The target, a Roadblock/LC7 family protein from Campylobacterota, had the sequence: MIEFDQAMKRLRSVNGYLGSAVLNFSGETLYMDEENTNVDIAYSASIFNDAFRMISESSLDVGFAEASLVEARTEDGHVFLVNSSGDTSGDNFSKLTTFAIFRDDGNVALAKMIMEKAVKNMSQAMKEL

The starting design, a minibinder of 63 residues, had the sequence: MTTATWLAMTDEQRAVINTAFAYQGYKAMAEEKGEPYLTFDEYYEIMKPRHEIGRLRRAGLIR

Predicted structure:
């Protein structure tokens, strides 16, 4: 059994953390943490994943690779992070996306480093199912 | 499991599997805090409308 909460646990302790989710290749929620926020995390992750996919498609259309990480800063002091596990050896089932919301005065740089490692670790575990 | 096998399932079969993963995380976080938590069946009933809204949005049927 994949333990998404364990993979995402370190992210929850990063300064500025508000919430997070993990989505499967179809954009369906496999994990979410909305314990310390009034934000509907499942809805937010879905909407930002749609935007992330559009950015990936745009990158491909201009001749580059899929998006791996998108950071969006809002005018009201929030940062949204979306991070893809990337190539899954020809089958999409293990491709995962992580989503997180931080305050912009948080340790966003550390958050990005943790998310990049976590999404790849979770994706590798999905391959073993 | 492969993408083809997953997509061949019904919407309800996929929802049950996805909710089982989400429930594991929900339960683990509640246990870590020493807080009571819902049963899977109770959690699934609460989550079902959220899954449906998500499905409709992904299909372009609602905003």
């Amino acid at each position: 059994m994949i333990e998404f909460d364990q993979a995402m646990k370190r992210l929850r302790s990063v300064n500025g953390y508000l919430g997070s989710a993990v989505l499967n290749f179809s954009g369906e929620t496999l994990y979410m943490d909305e314990e310390n926020t009034n934000v509907d995390i499942a809805y937010s992750a879905s909407i930002f994943n749609d935007a992330f996919r559009m950015i990936s498609e745009s990158s491909l259309d201009v001749g580059f690779a899929e998006a791996s990480l998108v950071e969006a800063r809002t005018e009201d002091g929030h940062v949204f992070l979306v991070n893809s596990s990337g190539d899954t050896s020809g089958d999409n089932f293990s491709k995962l996306t992580t989503f997180a919301i931080f305050r912009d005065d948080g340790n966003v740089a550390l958050a990005k480093m943790i998310m990049e490692k976590a999404v790849k670790n979770m994706s590798q575990a999905m391959k073993e199912l | 499991m492969t993408t083809a096998t997953w997509l061949a399932m019904t919407d309800e079969q996929r929802a049950v599997i996805n909710t089982a993963f989400a429930y594991q995380g929900y339960k683990a976080m509640a246990e870590e805090k020493g807080e009571p938590y819902l049963t899977f069946d109770e959690y699934y009933e609460i989550m079902k409308p959220r899954h449906e809204i998500g499905r409709l949005r992904r299909a372009g049927l609602i905003r």

The site centered on a target strand running from Leu30 to Asp33, flanked by loops and helices rich in acidic residues. Binder helix 2 met this strand and the target's N-terminal region, helix 1 lay against target Phe25 and Phe93, and helix 3 reached from target Met32 to Tyr43 and Ile47. All structures and effects on binding described here came from computation, not experiment. Each mutant was compared with the reference, meaning the best design up to that point.

Leucine in place of Arg50, in binder helix 3, was computed to be strongly unfavorable. The arginine had rested against target Met32 and formed salt bridges with Glu34 and Asp40. The mutant could not be placed reliably on the target, plausibly because leucine offered a nonpolar surface but no charge for the two carboxylates.

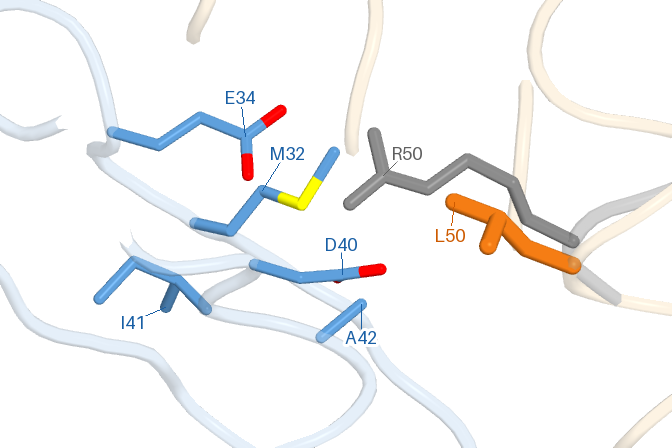
Leucine (orange) in place of Arg50 (gray), overlaid on the reference pose, with target Met32, Glu34 and Asp40 (blue). The close-ups each come from a single predicted structure, whose polar contacts are dashed; some don't hold up in repeat predictions, and the text doesn't count them.

Arginine in place of Phe21, in helix 2, was also computed to be highly unfavorable. The ring had sat among target Met1, Phe4 and Leu30. No dependable binding mode emerged for the mutant, consistent with the cost of putting a charge into a hydrophobic patch.

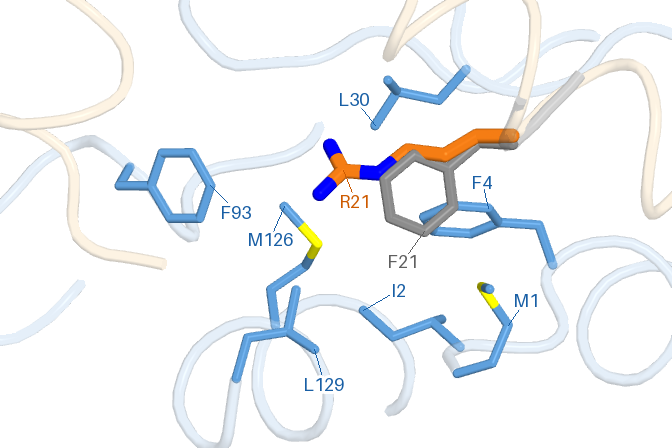
Arginine in place of Phe21, overlaid on the reference pose, with target Met1, Phe4 and Leu30.

With isoleucine in place of Gln24, in helix 2, the computed effect was large and unfavorable. Glutamine had contacted target Met1 and Glu3 and hydrogen-bonded to the backbone of Ile2. An isoleucine side chain cannot make that bond, which may be one reason the mutant's position on the target was uncertain.

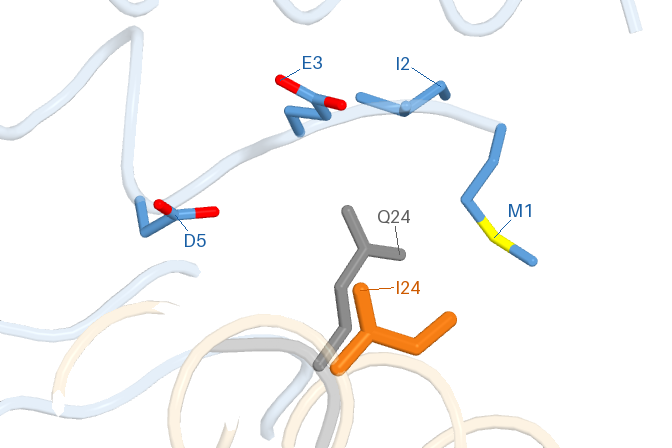
Isoleucine in place of Gln24, overlaid on the reference pose, with target Met1, Ile2 and Glu3.

Methionine in place of Thr3, in helix 1, was computed to be markedly unfavorable. Threonine had touched target Phe25 and made hydrogen bonds to Asp91 and the backbone of Asn92 and Phe93. The mutant yielded no trustworthy complex, suggesting that a longer side chain without a hydroxyl fitted this loop poorly.

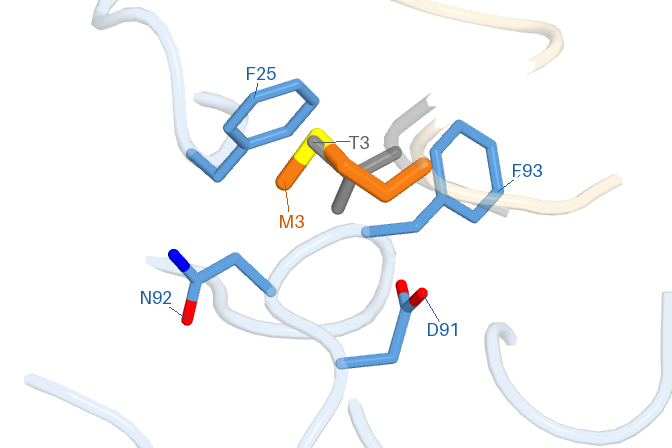
Methionine in place of Thr3, overlaid on the reference pose, with target Phe25 and Asp91 to Phe93.

A strongly unfavorable result was computed for tyrosine in place of Arg57, in helix 3. Arginine had lain along target Tyr43 and Ile47, whereas the mutant's contacts could not be assigned. A rigid ring may have been unable to follow this surface as the flexible arginine did.

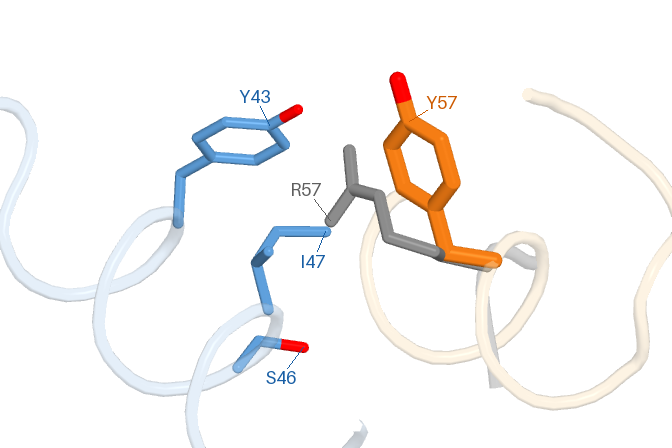
Tyrosine in place of Arg57, overlaid on the reference pose, with target Tyr43, Ser46 and Ile47.

Isoleucine in place of Arg50 was computed to be very unfavorable. Like leucine, it left the binder without a well-defined placement. Both substitutions removed the charge that had paired with target Glu34 and Asp40, implying that nonpolar contact with Met32 was not enough.

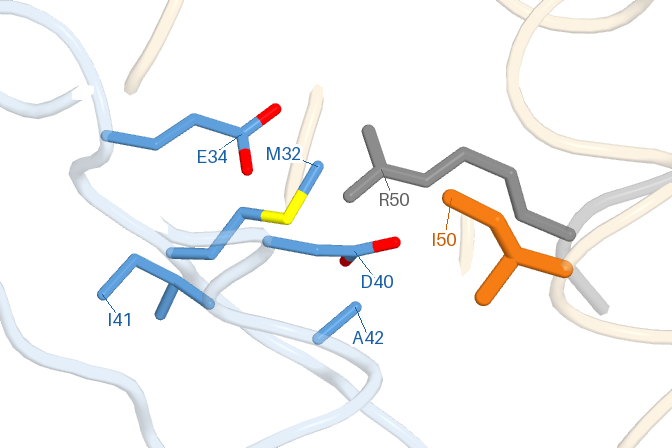
Isoleucine in place of Arg50, overlaid on the reference pose, with target Met32, Glu34 and Asp40.

For methionine in place of Gln24, the computed change was sharply unfavorable, and no reliable arrangement was found. Methionine is unbranched and close to glutamine in size, so isoleucine's shape was unlikely to be the whole explanation. Neither side chain could replace the hydrogen bond to the backbone of target Ile2.

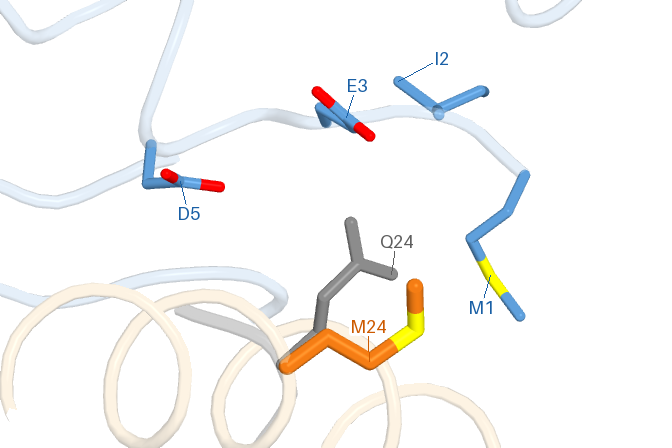
Methionine in place of Gln24, overlaid on the reference pose, with target Met1, Ile2 and Glu3.

Serine in place of Asn18, in helix 2, was computed to be strongly favorable. Asparagine had hydrogen-bonded to target Glu28 and leaned on Leu30, while serine only grazed these residues and Thr29. Elsewhere, binder Trp6 gained a hydrogen bond to target Ser26, binder Thr3 exchanged its hydrogen bonds to target Asn92 and Phe93 for packing contacts, and binder Phe21 lost its packing against target Met1. The smaller residue may have let the binder settle differently, although its own contacts did not explain the gain. This mutant became the reference.

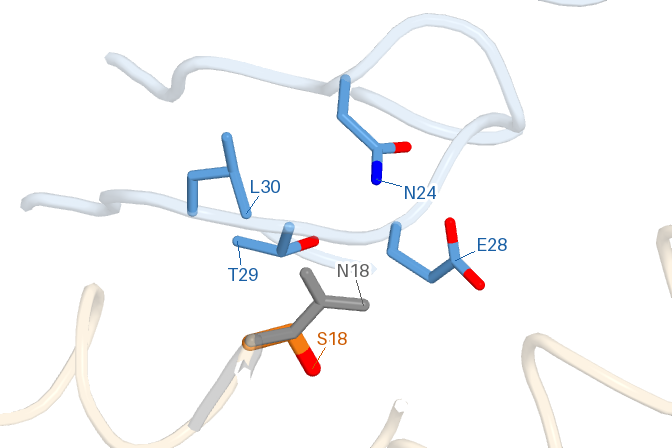
Serine in place of Asn18, with target Glu28, Thr29 and Leu30.

Tryptophan in place of Thr3 was computed to be highly unfavorable against this new reference. Threonine had nestled among target Phe25, Asp91, Asn92 and Phe93 while hydrogen-bonding to Asp91. The mutant's placement was unreliable, probably because the indole was too bulky and could not reproduce that bonding.

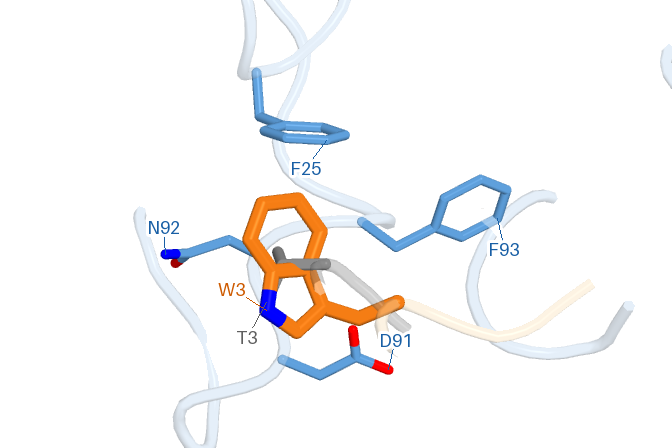
Tryptophan in place of Thr3, with target Phe25 and Asp91 to Phe93.

Aspartate in place of Arg50 had a large, unfavorable computed effect. No convincing complex was obtained. The substitution removed the salt bridges, as leucine and isoleucine had, and presumably added repulsion from target Glu34 and Asp40.

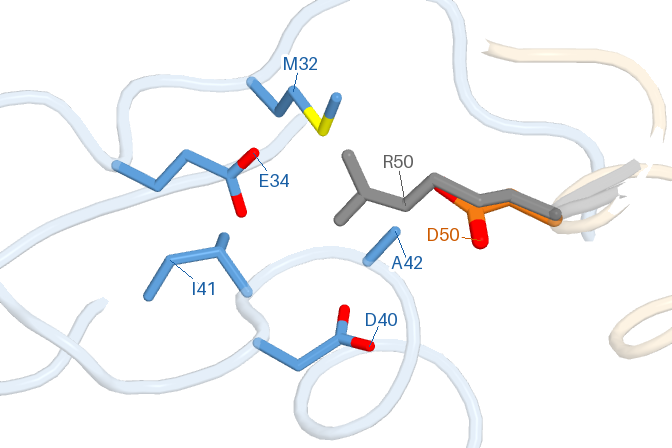
Aspartate in place of Arg50, overlaid on the reference pose, with target Met32, Glu34 and Asp40.

Lysine in place of Thr3 was computed to be unfavorable. It kept contact with target Phe25 but lost the packing against Asp91 to Phe93 and the hydrogen bonds to Asp91. Renewed contact between binder Phe21 and target Met1 did not compensate. Together with methionine and tryptophan, this result pointed to a need for a small polar residue.

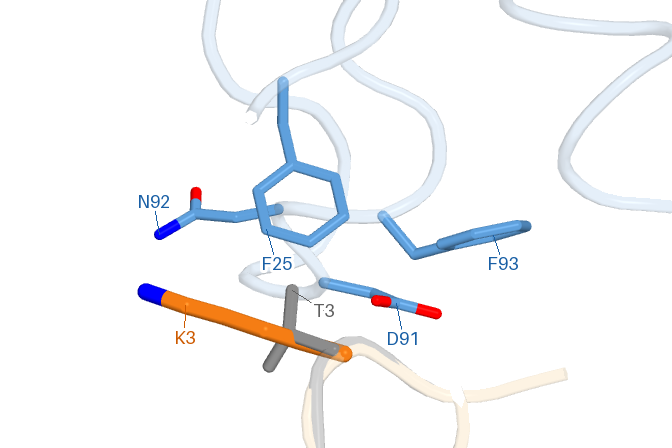
Lysine in place of Thr3, with target Phe25 and Asp91 to Phe93.

With arginine in place of Met29, in helix 2, the computed change was favorable. Methionine had lain against target Arg12, Tyr31 and Asp33. Arginine formed salt bridges with target Asp33 and Glu35 and hydrogen bonds to Tyr31 and the backbone of Met32, which apparently outweighed the nearby positive charge of Arg12. Binder Phe21 also gained contact with target Met126 and Leu129. The substitution was carried forward with Ser18.

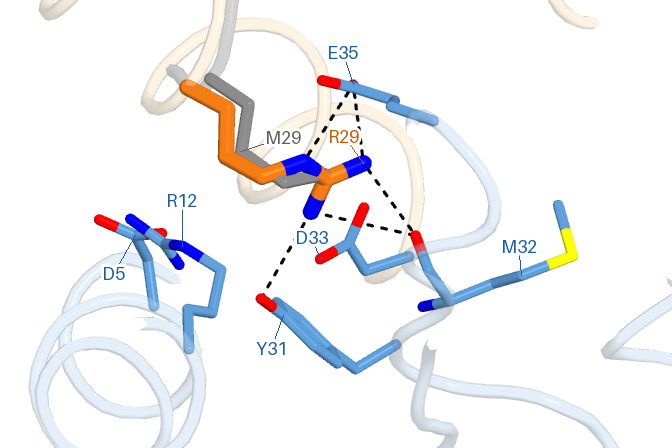
Arginine in place of Met29, with target Arg12, Tyr31, Met32, Asp33 and Glu35.

An unfavorable effect was computed for valine in place of Phe21. In the reference, the ring reached target Met1, Phe4, Leu30, Met126 and Leu129, and the residue shared a backbone hydrogen bond with target Met1. Valine retained only Leu30. New contacts from binder Arg14 and Ser18 to target Glu28, and from binder Ala22 to target Leu30, did not offset the loss. The patch thus seemed to require size as well as hydrophobicity.

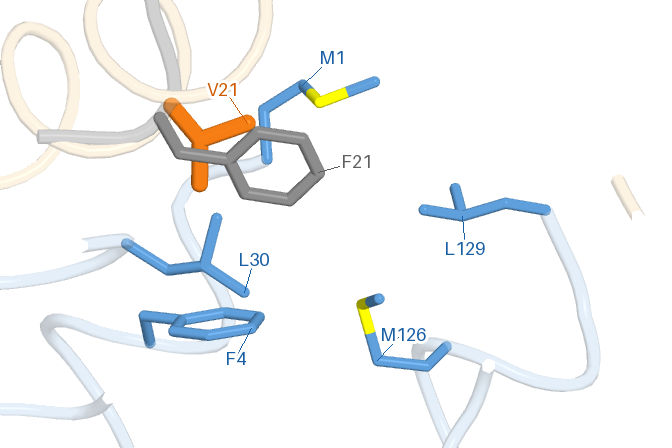
Valine in place of Phe21, with target Met1, Phe4, Leu30, Met126 and Leu129.

Glutamine in place of Gly54, in helix 3, was computed to be about neutral and was not kept. Glycine had made no persistent contact, whereas glutamine hydrogen-bonded to target Thr29 and the backbone of Ala42. These bonds may only have repaid the cost of desolvating and ordering a flexible side chain.

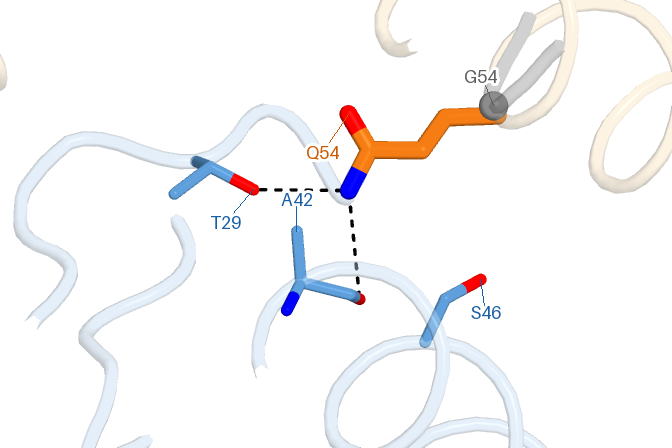
Glutamine in place of Gly54, with target Thr29, Ala42 and Ser46.

Asparagine in place of His51, in helix 3, was computed to be favorable. Neither residue made lasting contact with the target. Binder Arg29 no longer held its charge close to target Arg12, and binder Phe21 lost contact with target Leu129. An indirect effect was possible, but the contacts gave no clear explanation. Asn51 joined Ser18 and Arg29 in the reference.

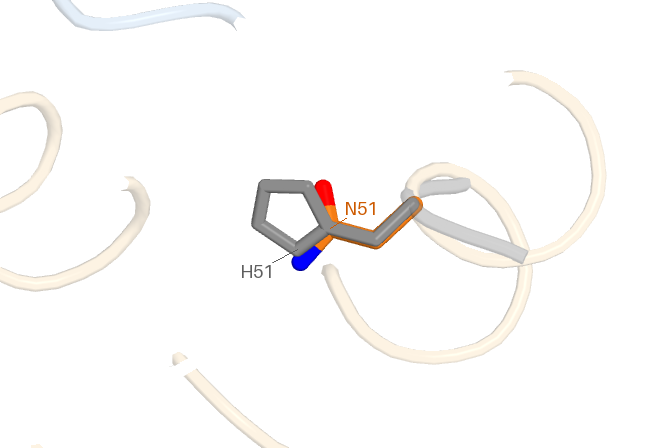
Asparagine in place of His51, with no target residue near enough to be drawn.

Arginine in place of Leu7, in helix 1, left predicted binding essentially unchanged and was not adopted. Leucine had rested on target Phe25, which arginine only brushed. Binder Thr3 and Trp6 also covered that ring, perhaps making the leucine contact dispensable.

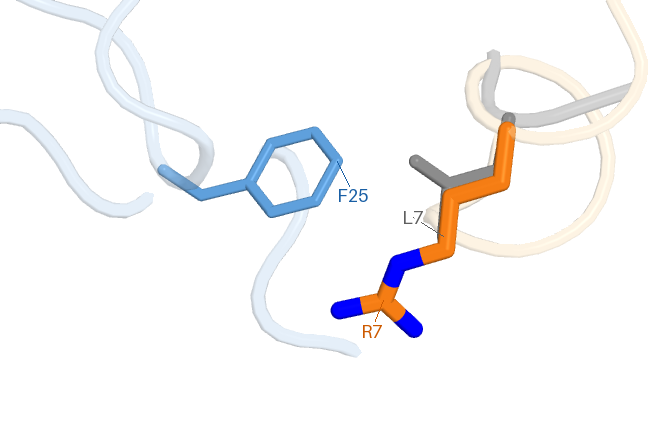
Arginine in place of Leu7, with target Phe25.

For isoleucine in place of Arg63, at the binder's C-terminus, little difference was computed, and the reference was retained. Arginine had made only glancing contact with target Tyr43, and isoleucine made none consistently, as would fit a peripheral position.

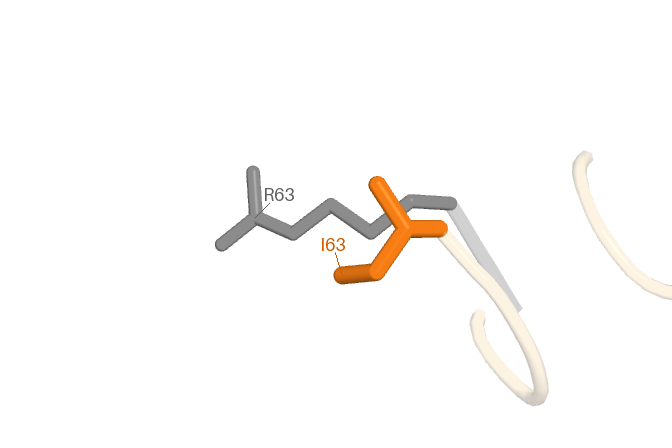
Isoleucine in place of Arg63, with no target residue near enough to be drawn.

The best design overall combined serine in place of Asn18, arginine in place of Met29 and asparagine in place of His51. It was computed to be far more favorable than the starting design, and its interface was predicted with confidence.

Its sequence was: MTTATWLAMTDEQRAVISTAFAYQGYKARAEEKGEPYLTFDEYYEIMKPRNEIGRLRRAGLIR

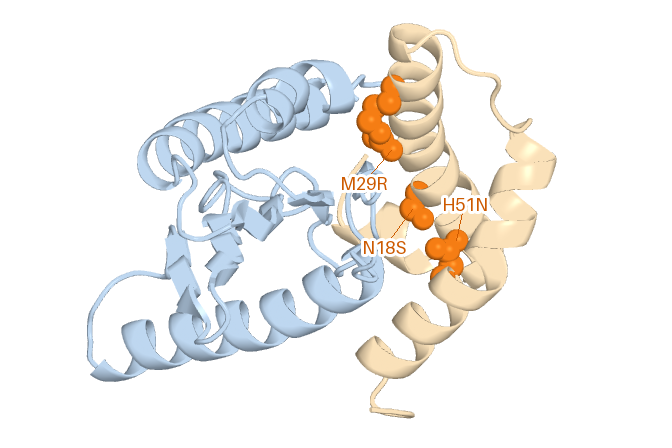
The final complex, with the target in pale blue, the binder in pale orange and the side chains that differ from the start as orange spheres.

Taken together, the predictions favored a binder with a large hydrophobic residue at the center and positive charges facing the target's acidic groups. Binder Phe21 filled the patch around target Met1, Phe4 and Leu30, beside a backbone hydrogen bond from binder Ala22 to target Leu30. Arginine was preferred at binder position 29, facing target Asp33 and Glu35, and at position 50, facing target Glu34 and Asp40. Binder Arg57 lay on target Tyr43 and Ile47 and, in the final model, also bonded to target Ser46 and Asp50. Among the binder's neutral polar residues, the predictions favored a compact threonine at position 3, glutamine at 24, a small serine at 18 and, for unclear reasons, asparagine at 51. The hydrogen bond from Gln24 was absent in the final model, so that explanation remained tentative. The changes to avoid, by prediction, were long or bulky residues at binder position 3, a charged or small residue at 21, nonpolar residues at 24, loss of the positive charge at 50 and tyrosine at 57. The substitutions tried at positions 7, 54 and 63 made little computed difference, even where they added hydrogen bonds.